# Nanobody variants against a DUF924 domain-containing protein

The target is a DUF924 domain-containing protein from Gammaproteobacteria.

Target sequence: MILLDQFTRNIHRNTPKSFAGDAQALALALQAVDSGADRQLPEVARVFMYLPLEHAEDPAMQQRSVAAFEALLESTTDAELRDYLAGTLDYAHRHQAVIARFCRFPHRNHILGRASTAEEAEYLAQPGSGF

Starting nanobody, numbered sequentially along the chain: QVQLQESGGGLVQAGGSLRLSCAASGTDFTIRLAGWYRQAPGKERELVASITSGDRTNYADSVKGRFTISRDNAKNTVYLQMNSLKPEDTAVYYCAVLIIDFDDGGQEYAYWGQGTQVTVSS

Structure prediction before any mutation:
């Protein structure tokens, strides 16, 4: 319960500076998952809680993200919510694939002032690139 | 950049009604999931209602049958209709949305409103 309140306070409000707070949000998400506190939350609240895992430029965190969204879908019985969560799990898989390929999210390079590699630039130039 | 504007809070007598609005503005986005959270003084923030992009709604047990979440996709606005209000519904209400940002490869981001006070007098 306290973890949910701290987690929601750490999600960035109305601003694109989410990257400055990502480590704090990630640590809180890991705490919730490792303790099992996330399983006491409604399904929708778990989606909000797991996003820091999905957004981490870290292969181990991407594995944690996919596992969390898989467990969420498996534990959900409402058919329409399962349909939504299947899409959410697909997004988690797509994020994992990008990190497996580049070790980072190339779409962030411009925002973060990072030079793209030639392979990343080719990826970004493709129609329909991204998730 | 997406911005959220909450409105519709205020003071109401027990048994009364309020309608909260959460309008999202910005460019090139889609709302995938929206929810209303509330936080009473000294209490943890709790999810009250949620709605998916497929219009699936879910409610906390404490508000079922009294509150209705809805959305208007043309206006990018999410509503919480609160009927039969009780003193224990007194809280700051926060809109939360998951937004697909097409400028960032279609990643989902969570955005939170500033909160709007709802006070229910007995």
């Amino acid at each position: 319960m306290i973890l949910l309140d701290q987690f929601t306070r750490n999600i960035h409000r109305n601003t694109p500076k989410s990257f400055a707070g990502d480590a704090q949000a990630l640590a809180l998400a890991l705490q919730a998952v490792d303790s099992g506190a996330d399983r006491q939350l409604p399904e929708v609240a778990r989606v909000f809680m797991y996003l820091p895992l999905e957004h981490a430029e870290d292969p181990a965190m991407q594995q944690r993200s996919v596992a969390a969204f898989e467990a969420l879908l498996e534990s959900t019985t409402d058919a329409e919510l399962r349909d939504y969560l299947a899409g959410t799990l697909d997004y988690a898989h797509r994020h994992q694939a990008v990190i497996a390929r580049f070790c980072r999210f190339p779409h962030r390079n411009h925002i973060l002032g990072r030079a793209s590699t030639a392979e990343e630039a080719e990826y970004l130039a493709q129609p329909g690139s991204g998730f | 950049q997406v911005q959220l504007q909450e409105s519709g809070g205020g003071l109401v007598q027990a048994g009364g009604s309020l309608r909260l609005s959460c309008a999202a503005s910005g460019t090139d986005f889609t709302i995938r999931l929206a929810g209303w959270y509330r936080q009473a003084p000294g209490k943890e923030r709790e999810l009250v209602a949620s709605i998916t992009s497929g219009d699936r709604t879910n409610y906390a047990d404490s508000v079922k049958g009294r509150f209705t979440i809805s959305r208007d996709n043309a206006k990018n606005t999410v509503y919480l209709q609160m009927n039969s209000l009780k003193p224990e519904d007194t809280a700051v209400y926060y809109c939360a949305v998951l937004i697909i940002d097409f400028d960032d490869g279609g990643q989902e981001y969570a955005y939170w409103g500033q909160g709007t006070q709802v006070t229910v007098s007995s």

All structures and binding changes described here come from computational prediction rather than laboratory measurement.

1. The first variant changes the nanobody's L to F at position 33, in CDR1, and R to K at position 56, in CDR2. It is strongly disfavored by the calculation. In the starting design, the initial baseline, L33 lies against a hydrophobic target patch of V44, V47, F48 and Y84, while R56 forms a salt bridge with target D78 and rests on E80. Lysine keeps the charge, but a rigid phenyl ring may fit the patch poorly. The variant has no reliable pose in which to check this.

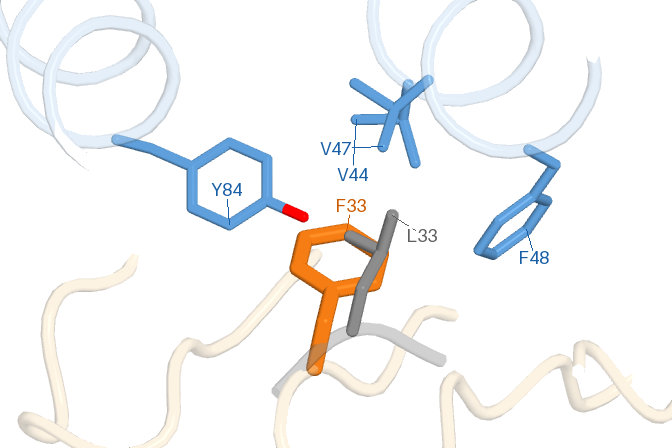
L to F at position 33 near target V44, V47, F48 and Y84, with the old side chain gray, the new one orange and target residues blue. Only one of the repeated predictions is pictured each time, with dashes for its possible hydrogen bonds; the text counts only contacts that most of the models share.

2. Two CDR3 substitutions, L to G at position 98 and Y to E at position 111, are predicted to weaken binding greatly. Baseline L98 packs against target F48, whereas Y111 only grazes target H12. Glycine removes a side chain that covers an aromatic surface, a plausible cost, although the complex is too uncertain to separate the two effects.

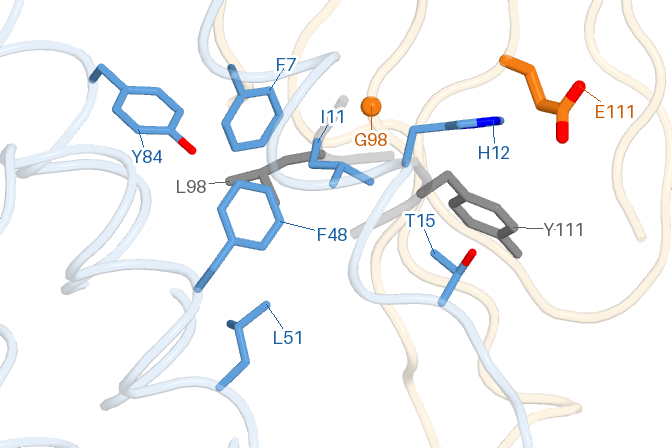
L to G at position 98 and Y to E at position 111, with target H12, F48 and L51.

3. This variant combines T to N at position 52, R to I at 56, Q to R at 107 and Y to E at 109. It ranks worse. In the baseline, CDR2 residues T52 and R56 meet target Y84 and D78, and CDR3 residues Q107 and Y109 lie against target F131 and H55. All these contacts change chemistry at once and no dependable pose emerges, so the cause is unresolved.

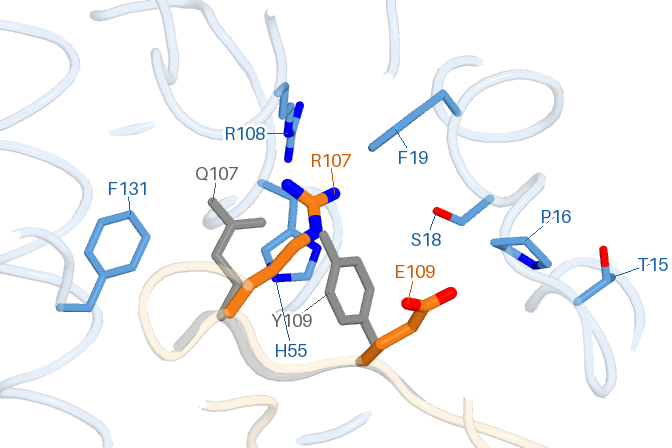
Q to R at position 107 and Y to E at position 109, laid onto the baseline pose near target H55, R108 and F131.

4. Substituting D to G at position 55 and Q to D at position 107 is predicted to strengthen binding. CDR2 position 55 makes no consistent contact in either form. D107 keeps the packing on target F131, adds packing on H95 and hydrogen bonds to H55 and H95. A short carboxylate appears to suit these histidines despite the like charge of nearby target E54. Elsewhere, nanobody D101 gains a salt bridge with target K17, and D104 and Y111 settle against target K17 and P16. Neither substitution is tested alone, and both enter the baseline.

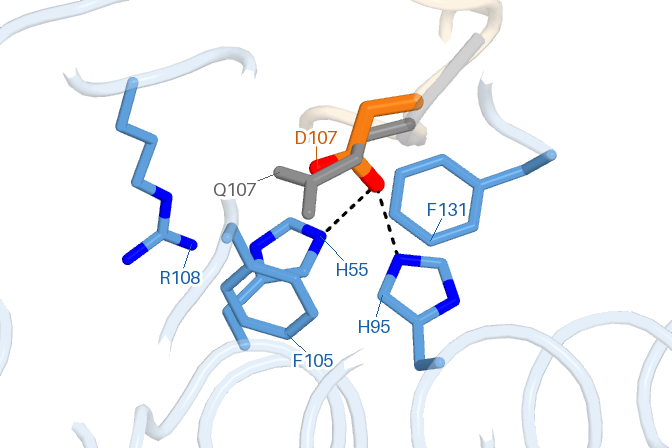
Q to D at position 107, with target H55, H95 and F131.

5. The next variant carries N to Y at position 58 and G to H at position 105, and the calculation favors it. In CDR2, Y58 packs against target L81, which asparagine scarcely reached. In CDR3, H105 retains the backbone hydrogen bond to target F131 and adds packing on target H107. The added ring surfaces may outweigh the loss of the D101 salt bridge and of packing by nanobody L47 on V44 and D107 on H95. Both substitutions are carried forward.

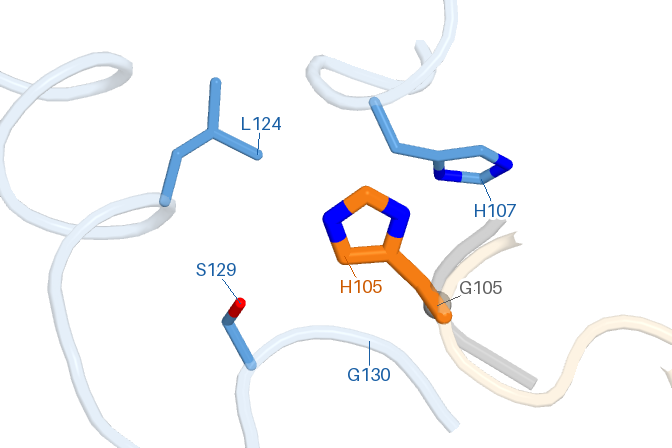
G to H at position 105, with target H107, L124, S129 and G130.

6. With D to K at position 101 and Y to F at position 109, the design ranks far worse. Baseline D101 has no stable contact, and Y109 rests on target H55. Lysine could be repelled by target K17, the earlier partner of D101, while phenylalanine removes only a hydroxyl group. Without a trustworthy pose, the size of the drop remains unexplained.

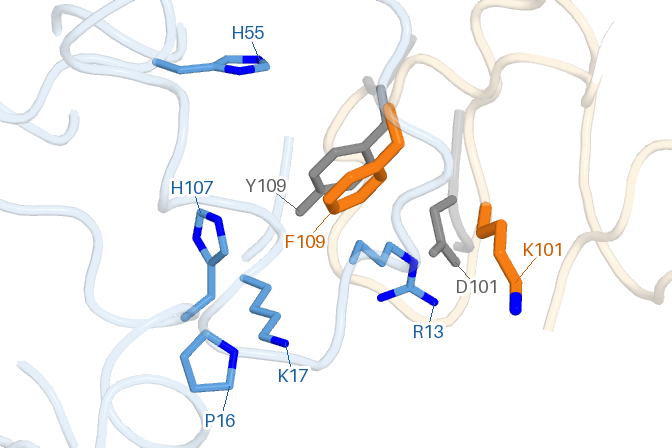
D to K at position 101 and Y to F at position 109, with target K17 and H55.

7. Pairing L to F at position 33 with Y to S at position 111 is predicted to weaken binding sharply. The model again cannot place the nanobody with confidence. Baseline Y111 merely brushes target N14, whereas L33 occupies the hydrophobic patch. A similar result in variant 1, with a different partner substitution, casts suspicion on phenylalanine.

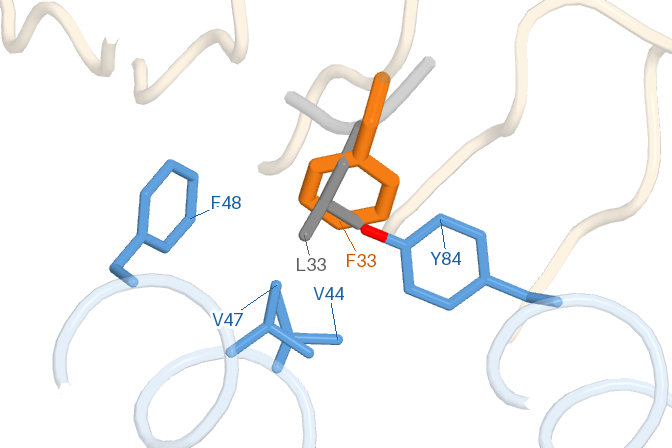
L to F at position 33, with target V44, V47, F48 and Y84.

8. The combination of L to S at position 33 and D to G at position 104 is heavily disfavored. S33 touches and hydrogen bonds to target Y84 but no longer reaches V44, V47 or F48. G104 loses a marginal contact with target H107. A small polar group seems a poor replacement for leucine's nonpolar coverage, although glycine may also loosen CDR3.

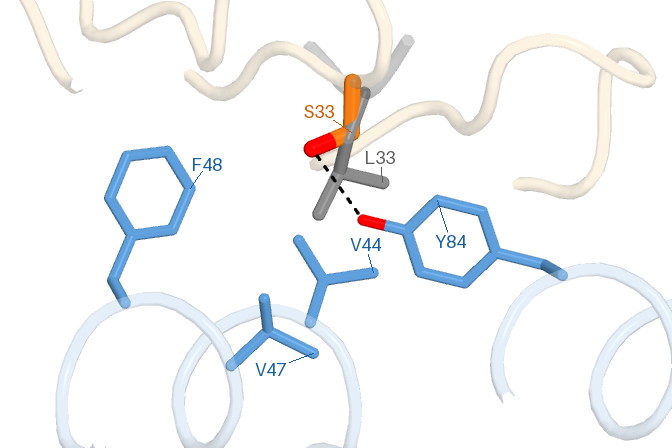
L to S at position 33, with target V44, V47, F48 and Y84.

9. Changing Y to M at position 109 and Y to S at position 111 is predicted to weaken binding. M109 lies against target R13 instead of H55, and S111 has no lasting contact. Nanobody D107 also loses its hydrogen bond to H55, and E108 its packing on target L51, suggesting a disturbance of the neighboring loop. The penalty is smaller than in variant 7, which shares S111, consistent with a cost from F33 there.

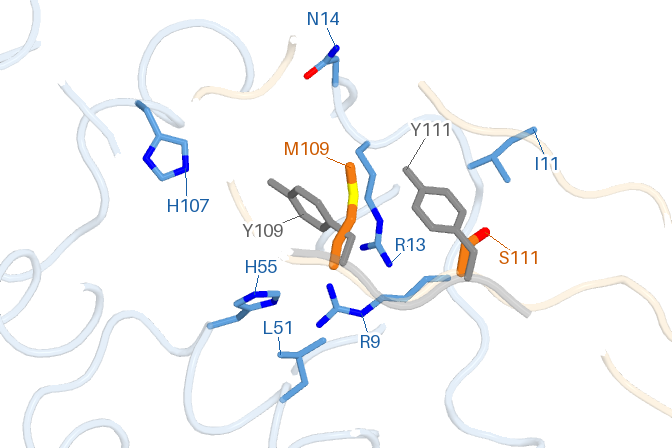
Y to M at position 109 and Y to S at position 111, with target R13, N14 and H55.

10. A variant with S to H at position 53 and G to V at position 106 ranks much worse. In the baseline, CDR2 residue S53 is at the margin of target Y84, and the G106 backbone hydrogen bonds to target Y91. Branched valine could obstruct this close approach, or histidine could crowd Y84. The predicted pose is too uncertain to decide.

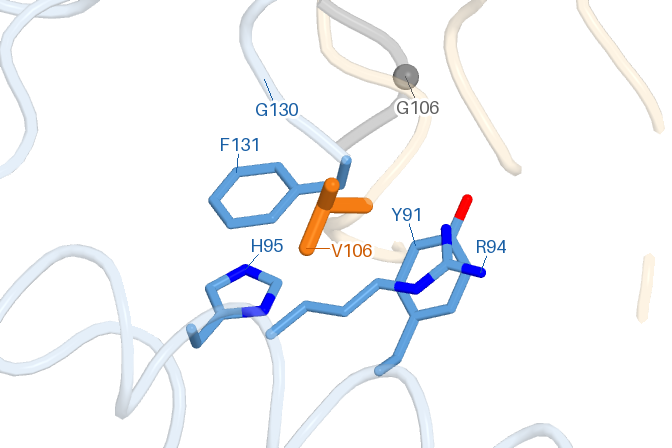
G to V at position 106, laid onto the baseline pose near target Y91, H95 and F131.

11. The calculation strongly disfavors L to R at position 33 together with Y to W at position 111, and yields no credible pose. Arginine would bring a charge into the target patch around V44, V47 and F48, where shedding its bound water is likely to be costly. Tryptophan adds bulk at a position that only skims target N14, with unknown effect.

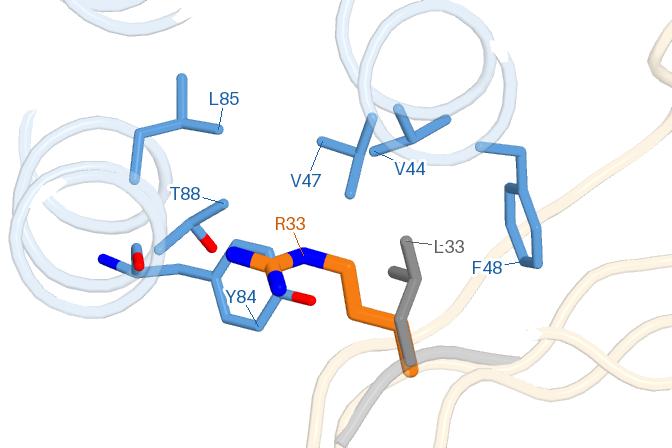
L to R at position 33, laid onto the baseline pose near target V44, V47, F48 and Y84.

12. Substituting D to G at position 104 and Y to E at position 109 leaves the design ranked far worse. Position 104 stays marginal to target H107, while E109 contacts target K17 in place of H55. Nanobody R32 loses both its packing and its hydrogen bond at target Y84, and D107 no longer packs on F131. These losses at separate sites suggest that the whole nanobody sits less well.

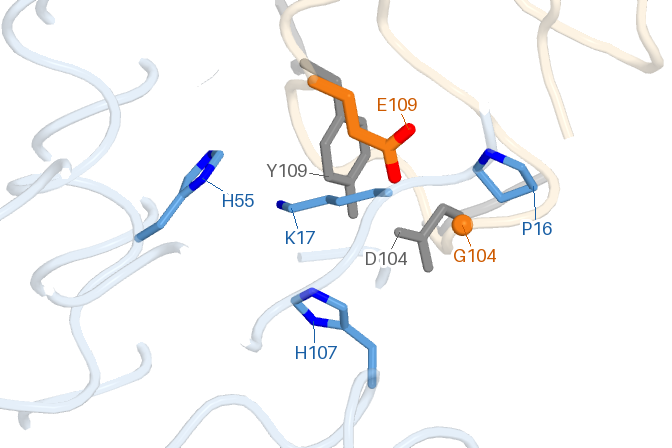
D to G at position 104 and Y to E at position 109, with target K17, H55 and H107.

13. Here A to G at position 96 accompanies Y to Q at position 111, and predicted binding is much weaker. Removing the methyl group at the base of CDR3 nearly abolishes its contact with target F48, and Q111 only grazes target R13. As in variant 9, the D107 bond to target H55 and the E108 packing on L51 disappear. Both variants replace Y111, which may therefore support the loop despite its slight target contact.

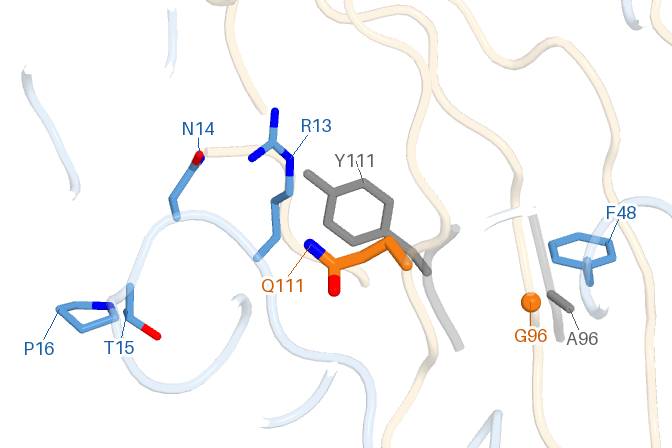
A to G at position 96 and Y to Q at position 111, with target R13, N14 and F48.

14. This variant makes four substitutions: R to K at position 32, R to S at 56, L to I at 98 and Y to G at 109. It ranks better. K32 still packs on target Y84 but loses the hydrogen bond to its backbone. S56 stays against target E80 without the salt bridges to D78 and E80. I98 keeps target F48 but not L51, and G109 leaves H55. Nanobody I100 and A110 also lose packing on Y91 and F48, while framework L47 gains packing on target V44 and A45. These mostly subtractive changes do not readily explain the gain, but they suggest that the salt bridges and the Y109 ring are dispensable here. All four join the baseline.

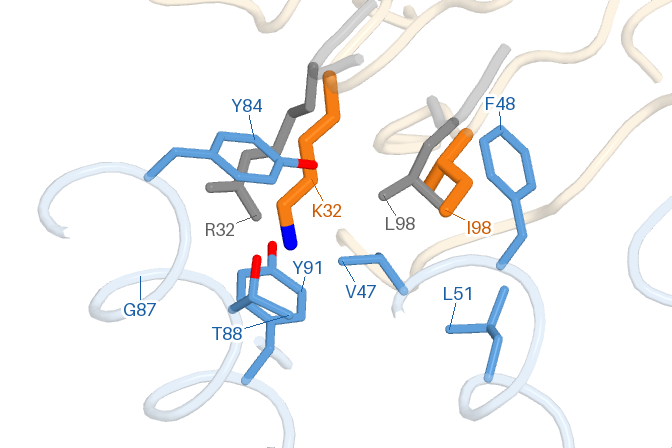
R to K at position 32 and L to I at position 98, with target F48, L51 and Y84.

15. Introducing D to Q at position 101 and E to Y at position 108 is disfavored. Position 101 remains out of steady contact. Y108 removes the like charge beside target E54 and adds packing on E54 and H95, but the pose shifts. Nanobody Q39, R45 and I100 gain contacts with target D5, T8 and Y91. Meanwhile K32 leaves target Y84, and H105 and G106 lose their backbone hydrogen bonds to F131 and Y91. The larger ring may displace the loop at a cost that new packing does not repay.

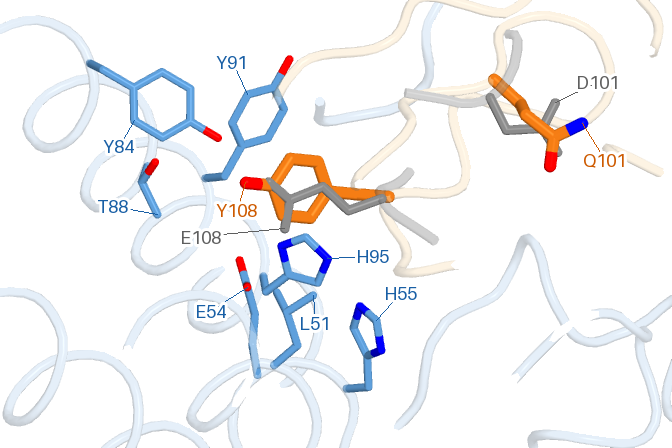
D to Q at position 101 and E to Y at position 108, with target L51, E54, Y91 and H95.

16. The variant with L to Y at position 33 and Y to N at position 111 is predicted to bind far more weakly. Y33 keeps target V44 and Y84 but loses V47 and F48, and N111 loses a faint contact with target R13. Nanobody L47 also leaves V44 and A45, although I100 regains target Y91. The ring apparently cannot nestle into the patch as leucine does.

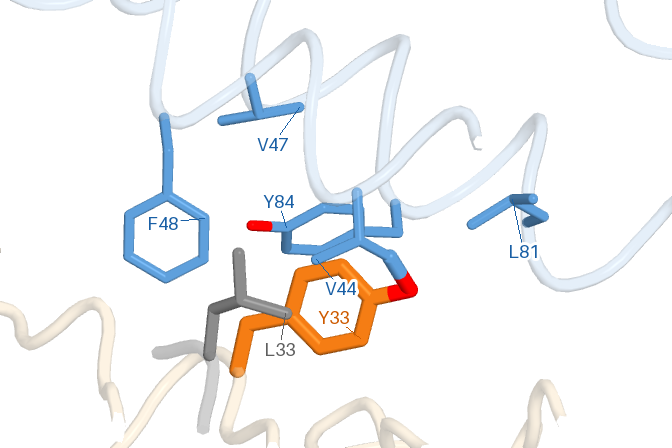
L to Y at position 33, with target V44, V47, F48 and Y84.

17. Substituting D to N at position 107 and E to D at position 108 leaves the ranking essentially unchanged. N107 removes a like charge near target E54 and keeps H95 and F131, but loses hydrogen bonds to H55 and H107. The shorter D108 adds a hydrogen bond to target H55 and gives up packing on L51. Nanobody I100 and A110 regain target Y91 and F48. Gains and losses appear to balance, and the baseline is retained.

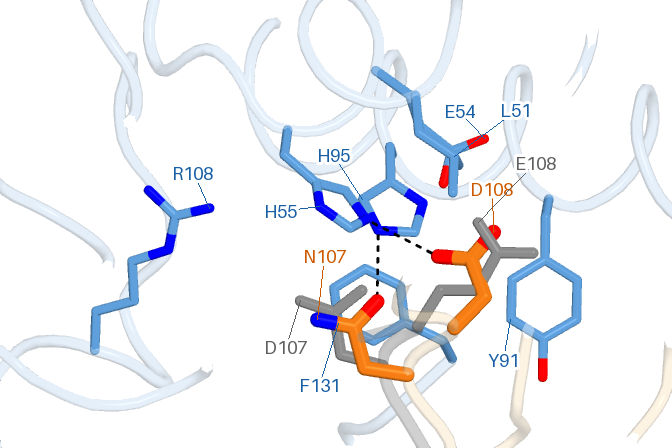
D to N at position 107 and E to D at position 108, with target E54, H55, H95 and F131.

The best design overall is variant 14, which includes the substitutions of variants 4 and 5. It ranks far better than the starting design, and its interface is predicted with confidence.

Final sequence: QVQLQESGGGLVQAGGSLRLSCAASGTDFTIKLAGWYRQAPGKERELVASITSGGSTYYADSVKGRFTISRDNAKNTVYLQMNSLKPEDTAVYYCAVIIIDFDDHGDEGAYWGQGTQVTVSS

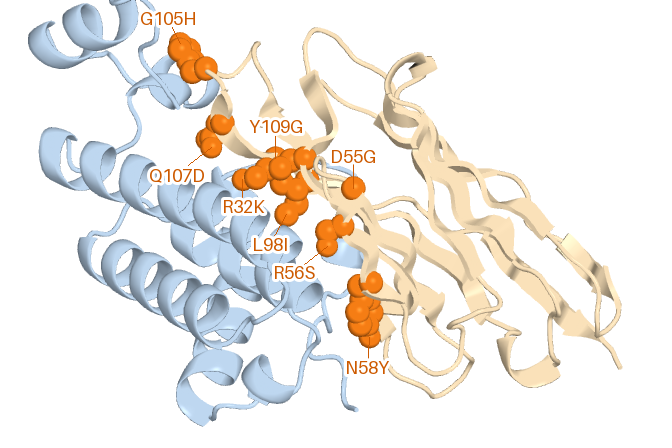
The final complex, with the target pale blue, the nanobody pale orange and side chains that differ from the start as orange spheres.

The predictions favor compact aliphatic side chains on the target's helical patch of V44, V47, F48 and Y84. Nanobody L33 is central, with A96, I98 and framework Y37 against F48. K32 and T52 flank target Y84, while L47, S50 and Y58 cover the edge formed by P42, V44 and A45. Around target H55, Y91, H95 and F131, the calculation favors a closely fitted CDR3: histidine at 105, glycine at 106, a short hydrogen-bonding residue at 107 and an acidic one at 108. Preserving this loop's backbone hydrogen bonds appears to matter more than relieving repulsion from target E54.

The predictions argue against aromatic, charged or small polar residues at nanobody position 33, glycine at 96, 98 or 104, added bulk at 106 or 108, and replacement of Y111. Because every variant carries multiple substitutions, these preferences for individual positions remain inferences.